# Side-chain edits in a minibinder against a LuxR C-terminal-related regulator

The starting design is an 87-residue helical minibinder that rests its second and third helices against a LuxR C-terminal-related transcriptional regulator from Actinomycetes. Computation, rather than experiment, supplies every structure and binding outcome described here.

Target sequence, possibly a single domain of the protein: MVIDPRVARAALRHDPPAPAPPPSAEDPQLAVLTPAEREVAVLVAQGLTNREIAARMVLAKGTVKNDVSALLRKIGSGNHTALALALDRLLRAQP

Starting design: PPELSRRERERLKRVVRREARRLQRGLRAVIRSGRITPEVVERYRRRFFALNRIAAIYLPEIADEVQDIYSEVIDEALDAVERLRAA

In silico complex, binder last:
Amino acid sequence: MVIDPRVARAALRHDPPAPAPPPSAEDPQLAVLTPAEREVAVLVAQGLTNREIAARMVLAKGTVKNDVSALLRKIGSGNHTALALALDRLLRAQP
Amino acid sequence: PPELSRRERERLKRVVRREARRLQRGLRAVIRSGRITPEVVERYRRRFFALNRIAAIYLPEIADEVQDIYSEVIDEALDAVERLRAA
Repeated sequence: MVIDPRVARAALRHDPPAPAPPPSAEDPQLAVLTPAEREVAVLVAQGLTNREIAARMVLAKGTVKNDVSALLRKIGSGNHTALALALDRLLRAQP
Repeated sequence: PPELSRRERERLKRVVRREARRLQRGLRAVIRSGRITPEVVERYRRRFFALNRIAAIYLPEIADEVQDIYSEVIDEALDAVERLRAA
């Protein structure tokens, strides 16, 4: 066994550690998003698939993929899952 | 997060890949049984989130692979839920 049990256990928790920052002025990372990108960001943070997002927003799946790619650049995340985690933290911090 | 040795990373990759495929097979079995519901889909979504978190934090090189396994089978399950509702 080479996996540290503390690392595996922490990564398998459903909720992040309890203290989110207090609500504050809008985070600059969110401020650079267009309204459409902001709507997609909320759904990405919820863990929805691109197909689910497309259905919810009545968009083509390709359009959603492009919006996710834009979010990856603007938020600075390397992949879809990292993006979802980052957006969840940022959106929870909003007033 | 703590850094992993190369050997630890390779072992964790094998574990995460194996578990992702196990979850995929399990959800596909529920789909085939005709017992798929939105609640089952959400239960599997939560299980996949645990693996996605490990990949995002420690194994970025397989994060897209795990995400693809997740999105593919969740989309299959949602289609199956819709087919049962339309029947």

On binder helix 3, Y70 hydrogen-bonds to the backbone of target G47, while S71, I74 and D75 gather around T49 in the same target loop. Binder D75 and D79 engage target R51, binder L78 lies against target E52, and binder Q67 reaches target H80 and T81.

On helix 2, R45 forms a salt bridge with target E52, and F49 covers target G47. Binder N52, R53 and A56 meet the target helix bearing T81, A82 and L85, while binder I54 and Y58 touch A11 and V7 near the target's N-terminus.

Each mutant is built on and compared with the incumbent, the best design so far.

## 1. R46->Q

What R46->Q does to predicted binding is leave it about as it is. Neither arginine nor glutamine at this helix 2 position keeps a contact with the target, so the positive charge appears dispensable. The starting design remains the incumbent.

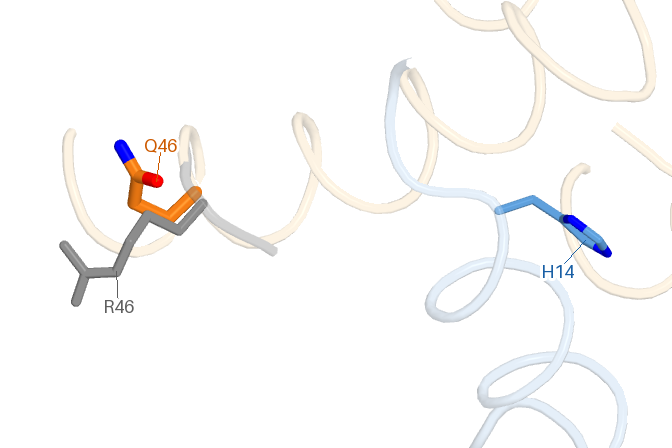
Binder edit R46->Q near target H14, with the old side chain gray, the new one orange and the target blue. Throughout, dashed lines are the polar contacts of just the one model drawn; a bond that most other predictions lack is treated as absent in the text.

## 2. R46->D

Predicted affinity for the R46->D mutant goes down, and the edit is dropped. R46 has no stable target contact to lose, yet the mutant cannot be placed reliably on the target. Since glutamine is tolerated, the cost may come from aspartate's negative charge or its low helix propensity.

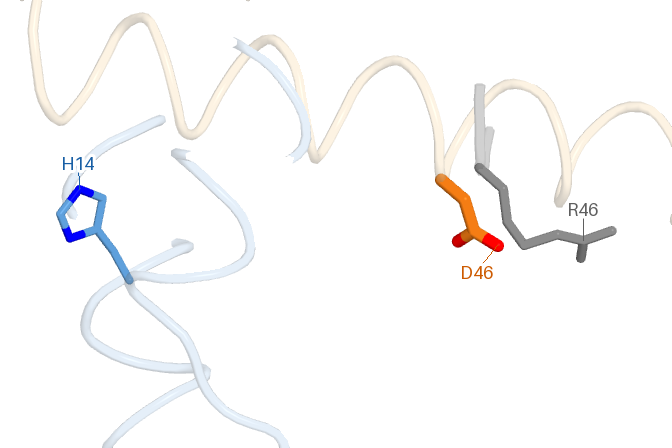
Binder edit R46->D, shown with target H14.

## 3. I74->Q

With I74->Q, modelled binding deteriorates versus the incumbent. The helix 3 isoleucine rests against target T49, whereas the glutamine mutant has no well-defined bound arrangement. A branched hydrocarbon probably suits threonine's methyl group better than a flexible amide does. I74 stays.

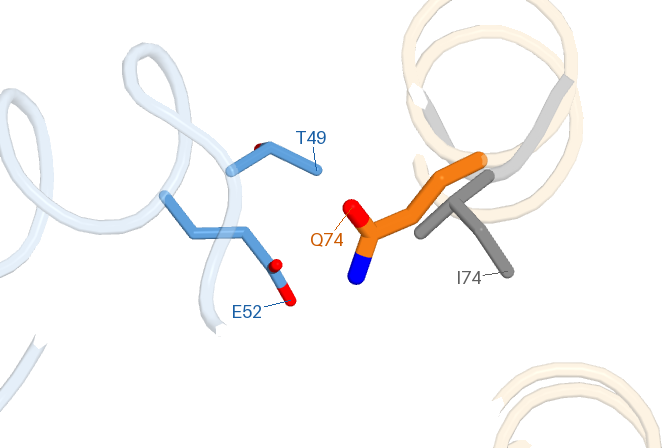
Binder edit I74->Q with target T49 and E52, the mutant overlaid on the earlier design's pose.

## 4. F49->V

The effect of F49->V is to weaken predicted binding, so it is not kept. The phenylalanine on helix 2 covers target G47, where the absence of a side chain leaves the backbone accessible. With valine, the binder's placement becomes uncertain. This short, beta-branched residue may be unable to reach the loop.

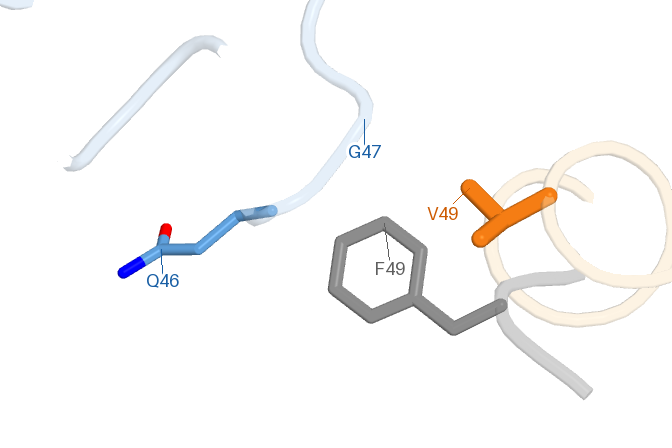
Binder edit F49->V beside target Q46 and G47.

## 5. V15->M

Predicted affinity for the V15->M mutant stays about the same. V15, on helix 1, has no lasting target contact, while the longer methionine reaches target V2 and I3. Chain ends are often mobile, which may explain why this added packing brings no clear benefit. The incumbent is unchanged.

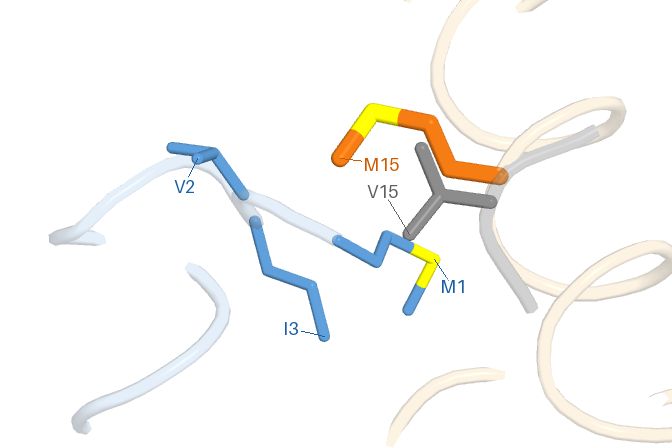
Binder edit V15->M with target M1, V2 and I3.

## 6. R11->K

After R11->K, computed binding holds steady versus the incumbent. The swap preserves a positive charge on helix 1, and neither side chain engages the target consistently, which fits a neutral result. The edit is not carried forward.

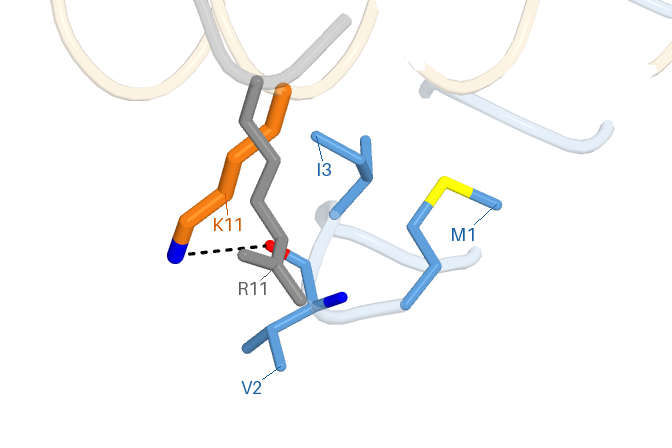
Binder edit R11->K with target M1, V2 and I3.

## 7. Q67->N

Q67->N leaves predicted binding much as it is. On helix 3, glutamine lies against target H80 and hydrogen-bonds to target T81. Asparagine, shorter by a methylene, keeps the H80 contact but loses the hydrogen bond, suggesting that this bond contributes little. The incumbent keeps Q67.

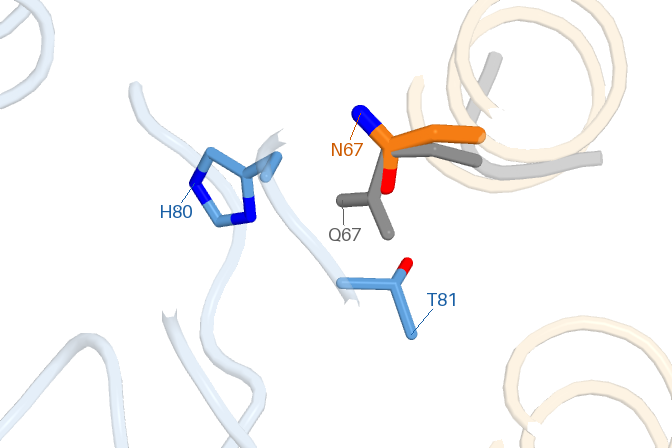
Binder edit Q67->N beside target H80 and T81.

## 8. A63->V

Expected affinity for the A63->V mutant goes down. The helix 3 alanine only grazes N79 in a target loop, and the valine mutant yields no dependable model of the complex. Valine may crowd this spot or destabilize the helix, although no modelled contact settles the cause. The edit is discarded.

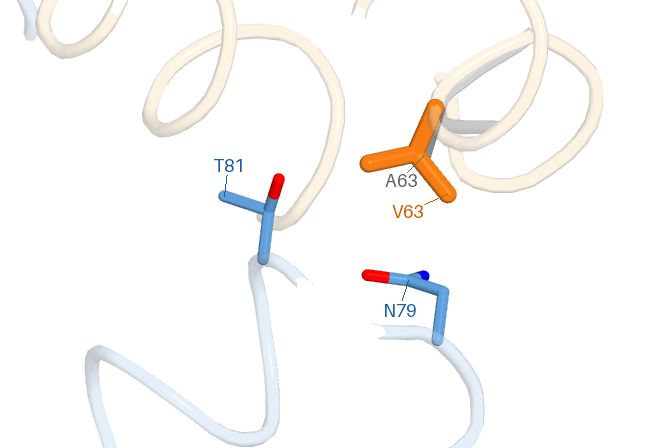
Binder edit A63->V with target N79 and T81, the mutant overlaid on the earlier design's pose.

## 9. A50->M

With A50->M, modelled binding stays level with the incumbent. Alanine at this helix 2 site has no persistent partner, whereas methionine meets target A8 and L12. Binder P2 also gains contact with target R6, and binder R53 with target A11. As with V15->M, extra packing against the target's N-terminal region seems to count for little, and the edit is not kept.

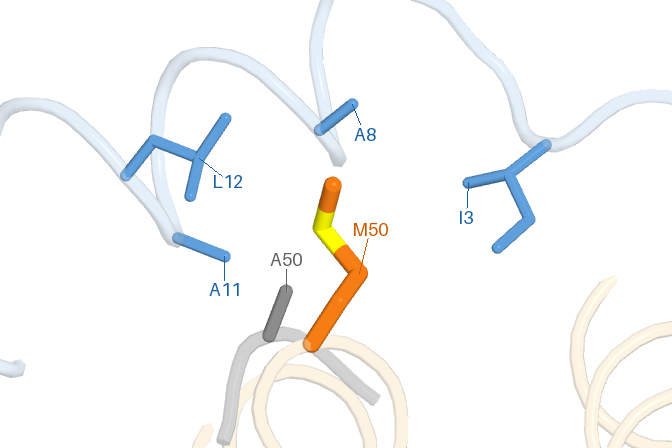
Binder edit A50->M with target I3, A8, A11 and L12.

## 10. Q67->Y

What Q67->Y does to predicted binding is strengthen it greatly. Tyrosine retains the contact with target H80 and gives up the hydrogen bond to T81, while nearby binder D64 now settles against target N79. Asparagine loses the same bond without benefit, so the gain plausibly comes from the broad aromatic surface offered to histidine, perhaps helped by the D64 contact. This mutant becomes the incumbent.

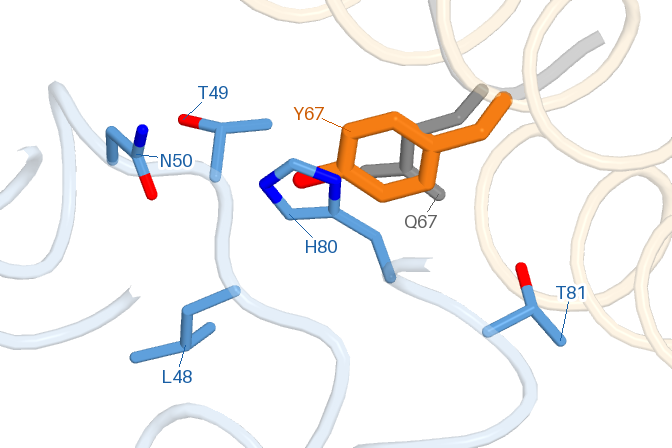
Binder edit Q67->Y with target L48, T49, N50, H80 and T81.

## 11. S71->Q

Predicted affinity for the S71->Q mutant goes up. In the incumbent, this helix 3 serine only brushes target T49. Glutamine packs against T49 and hydrogen-bonds to the backbone of target N50, apparently bridging a gap too wide for serine. Binder D64 also gains hydrogen bonds to the backbone and side chain of target H80, which may account for part of the improvement. The new incumbent carries Y67 and Q71.

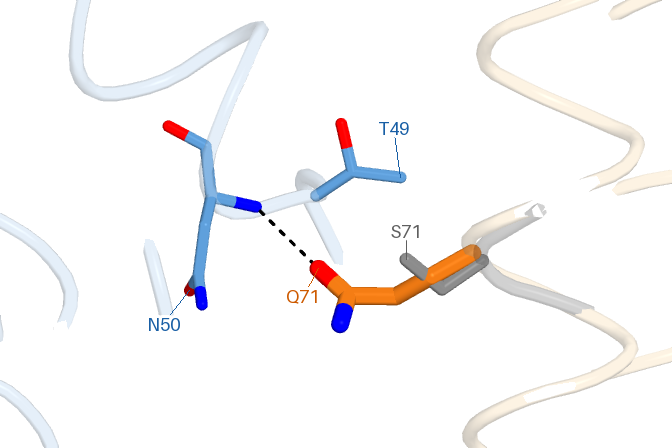
Binder edit S71->Q with target T49 and N50, the old binder overlaid on the new pose.

## 12. V15->I

Following V15->I, computed binding holds steady versus the incumbent. Neither of these similar helix 1 residues maintains a target contact. Elsewhere, binder D75 stops packing against target T49, with no evident net cost. V15 is retained.

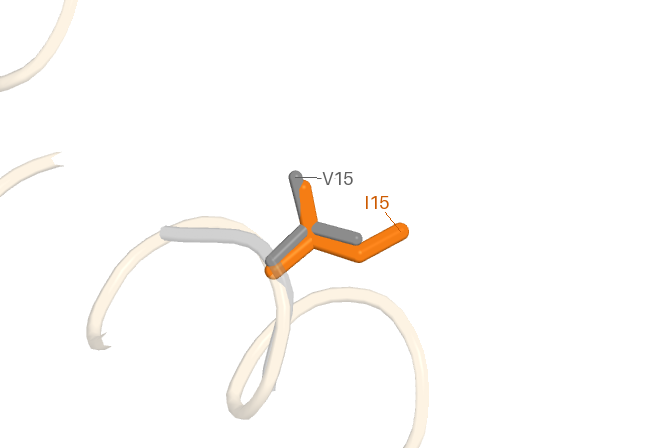
Binder edit V15->I, the old binder overlaid on the new pose, with no target residue close enough to draw.

## 13. L78->Y

L78->Y weakens predicted binding sharply and is rejected. Leucine on helix 3 lies against target E52, the salt-bridge partner of binder R45. The tyrosine mutant cannot be positioned with confidence, possibly because its long, rigid ring fits poorly where leucine sits.

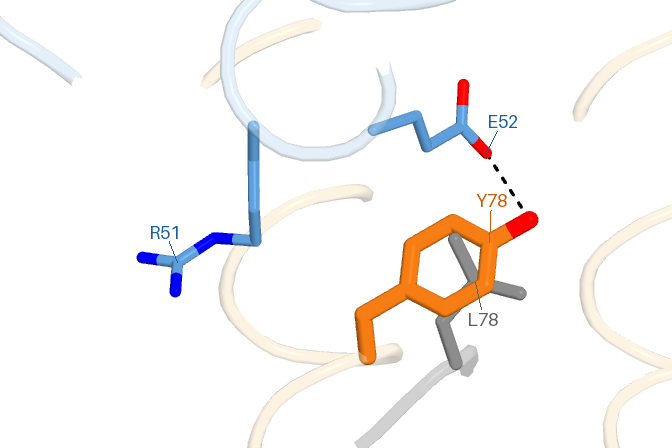
Binder edit L78->Y beside target R51 and E52.

## 14. E19->N

Expected affinity for the E19->N mutant falls steeply. Neither residue at this helix 1 site has a stable target contact, yet binder D64 loses its hydrogen bonds to target H80. The contacts do not explain this distant effect. Asparagine's poor helix propensity, or the lost charge, might disturb the binder's own fold. E19 stays.

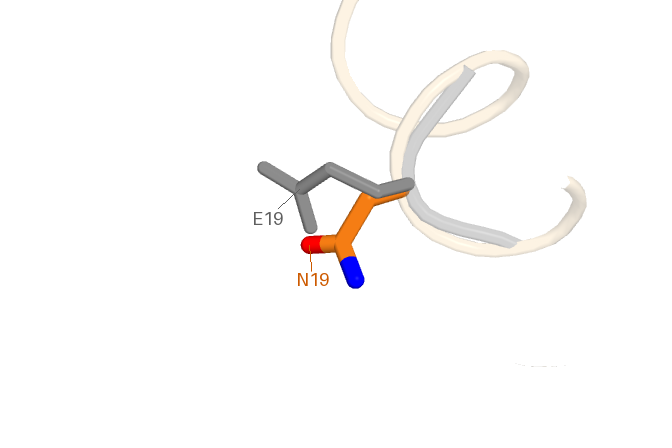
Binder edit E19->N, the old binder overlaid on the new pose, with no target residue near enough to show.

## 15. D64->K

With D64->K, modelled binding deteriorates severely versus the incumbent. The helix 3 aspartate sits against target N79 and hydrogen-bonds to the backbone and side chain of H80. Lysine keeps none of these contacts, and binder Q71 also loses its bond to the target N50 backbone. The site appears to favor a short hydrogen-bond acceptor over a long cationic donor, and D64 is kept.

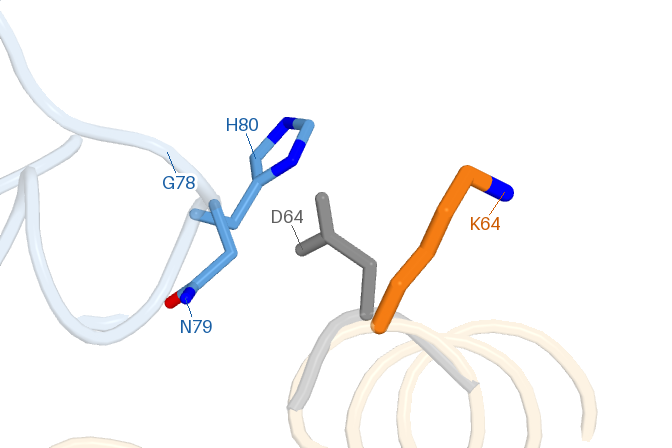
Binder edit D64->K with target G78, N79 and H80.

## 16. F49->L

The effect of F49->L is to strengthen predicted binding. In the incumbent, F49 leans on target L85 instead of G47, its partner in the starting design. Leucine restores the G47 contact. It may offer reach that valine lacks while fitting the loop more easily than a ring, although valine was tried on an earlier background. L49 joins Y67 and Q71 in the incumbent.

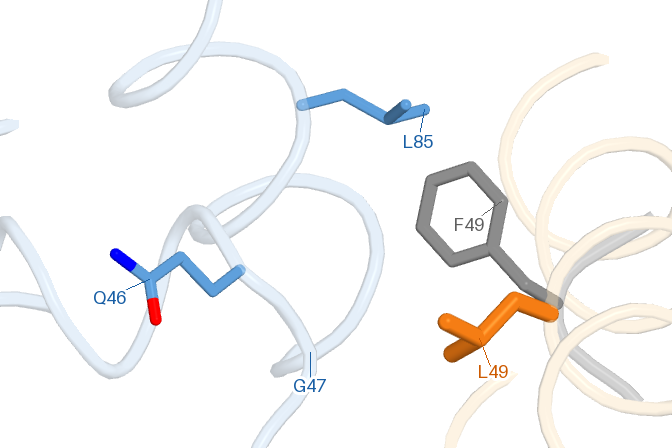
Binder edit F49->L with target Q46, G47 and L85.

## 17. R45->L

Predicted affinity for the R45->L mutant drops far below the incumbent's. The edit removes the salt bridge from helix 2 to target E52, and no reliable bound arrangement emerges. Binder E42 also lies close to E52, so arginine may both attract the target glutamate and offset repulsion between the acids. R45 is retained.

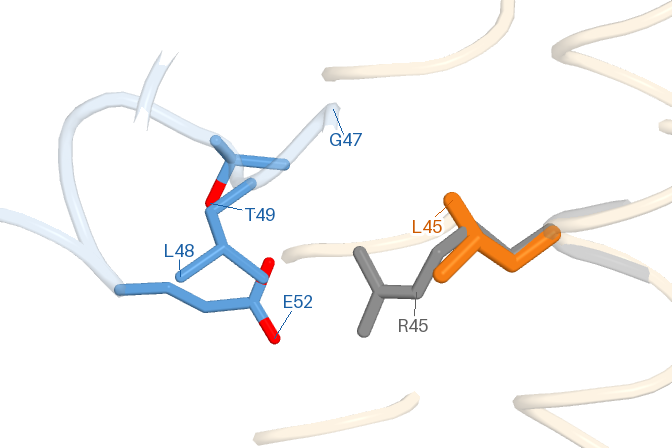
Binder edit R45->L with target G47, L48, T49 and E52, the mutant overlaid on the earlier design's pose.

## 18. L78->Y on the L49 background

When L78->Y is made on the present incumbent, computed binding again deteriorates sharply. This time tyrosine is seen against target E52 and A55, but binder A63 and D64 lose their packing on target N79. Binder E42 also moves away from the like-charged target E52, without rescuing the mutant. The bulky ring may shift helix 3 and loosen its opposite end. L78 stays.

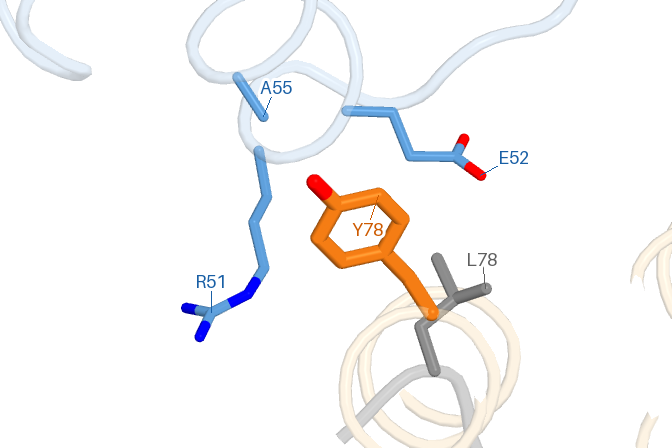
Binder edit L78->Y with target R51, E52 and A55.

## 19. L49->E

What L49->E does to predicted binding is weaken it greatly. Leucine fits against target G47, whereas glutamate only skims Q46 and G47. A carboxylate is costly to strip of water and probably finds no compensating partner on this uncharged patch. The edit is dropped.

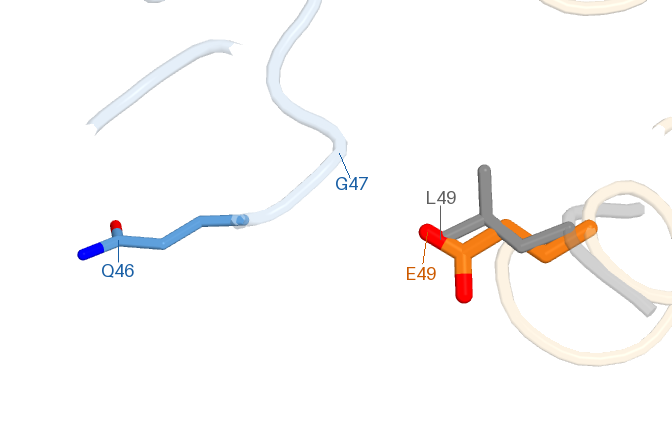
Binder edit L49->E beside target Q46 and G47.

## The resulting design and the target's preferences

The best design overall combines F49->L, Q67->Y and S71->Q. Its predicted binding is far better than that of the starting design, and its interface is modelled with confidence.

Final sequence: PPELSRRERERLKRVVRREARRLQRGLRAVIRSGRITPEVVERYRRRFLALNRIAAIYLPEIADEVYDIYQEVIDEALDAVERLRAA

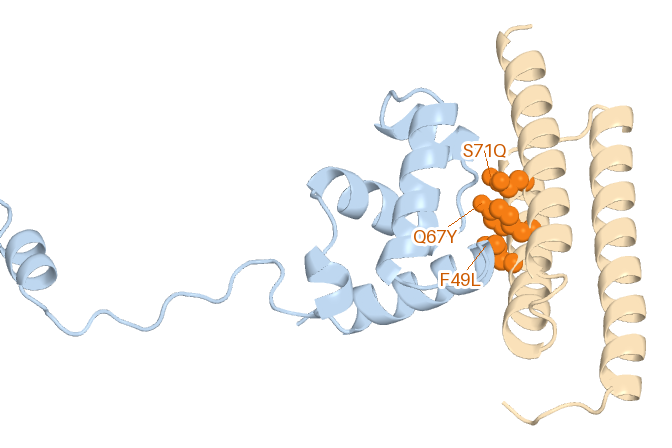
The whole final complex, with the target pale blue, the binder pale orange and the side chains that differ from the start as orange spheres.

The predictions favor a binder that holds both the N79 to T81 region and the G47 to E52 stretch of the target. At the former, they favor an aromatic residue at binder position 67 against H80, aspartate at 64 to hydrogen-bond with that histidine, and a small alanine at 63 beside N79.

Along the latter, they favor leucine at binder position 49 over G47, isoleucine at 74 against T49, and glutamine at 71 to reach the N50 backbone. Target E52 is best served by arginine at binder position 45 and leucine at 78. Binder Y70, D75 and D79 add polar contacts to this stretch, and N52, R53 and A56 cover target T81 and L85, but these positions are untested.

The changes to avoid, by these predictions, are a short or acidic side chain at binder position 49, a polar one at 74, a bulky ring at 78, valine at 63, charge reversal at 64 and loss of the salt bridge at 45. Positions without a target contact also need care, since aspartate at 46 and asparagine at 19 both lower predicted affinity. Extra hydrophobic contact with the target's N-terminal region brings no clear computed gain.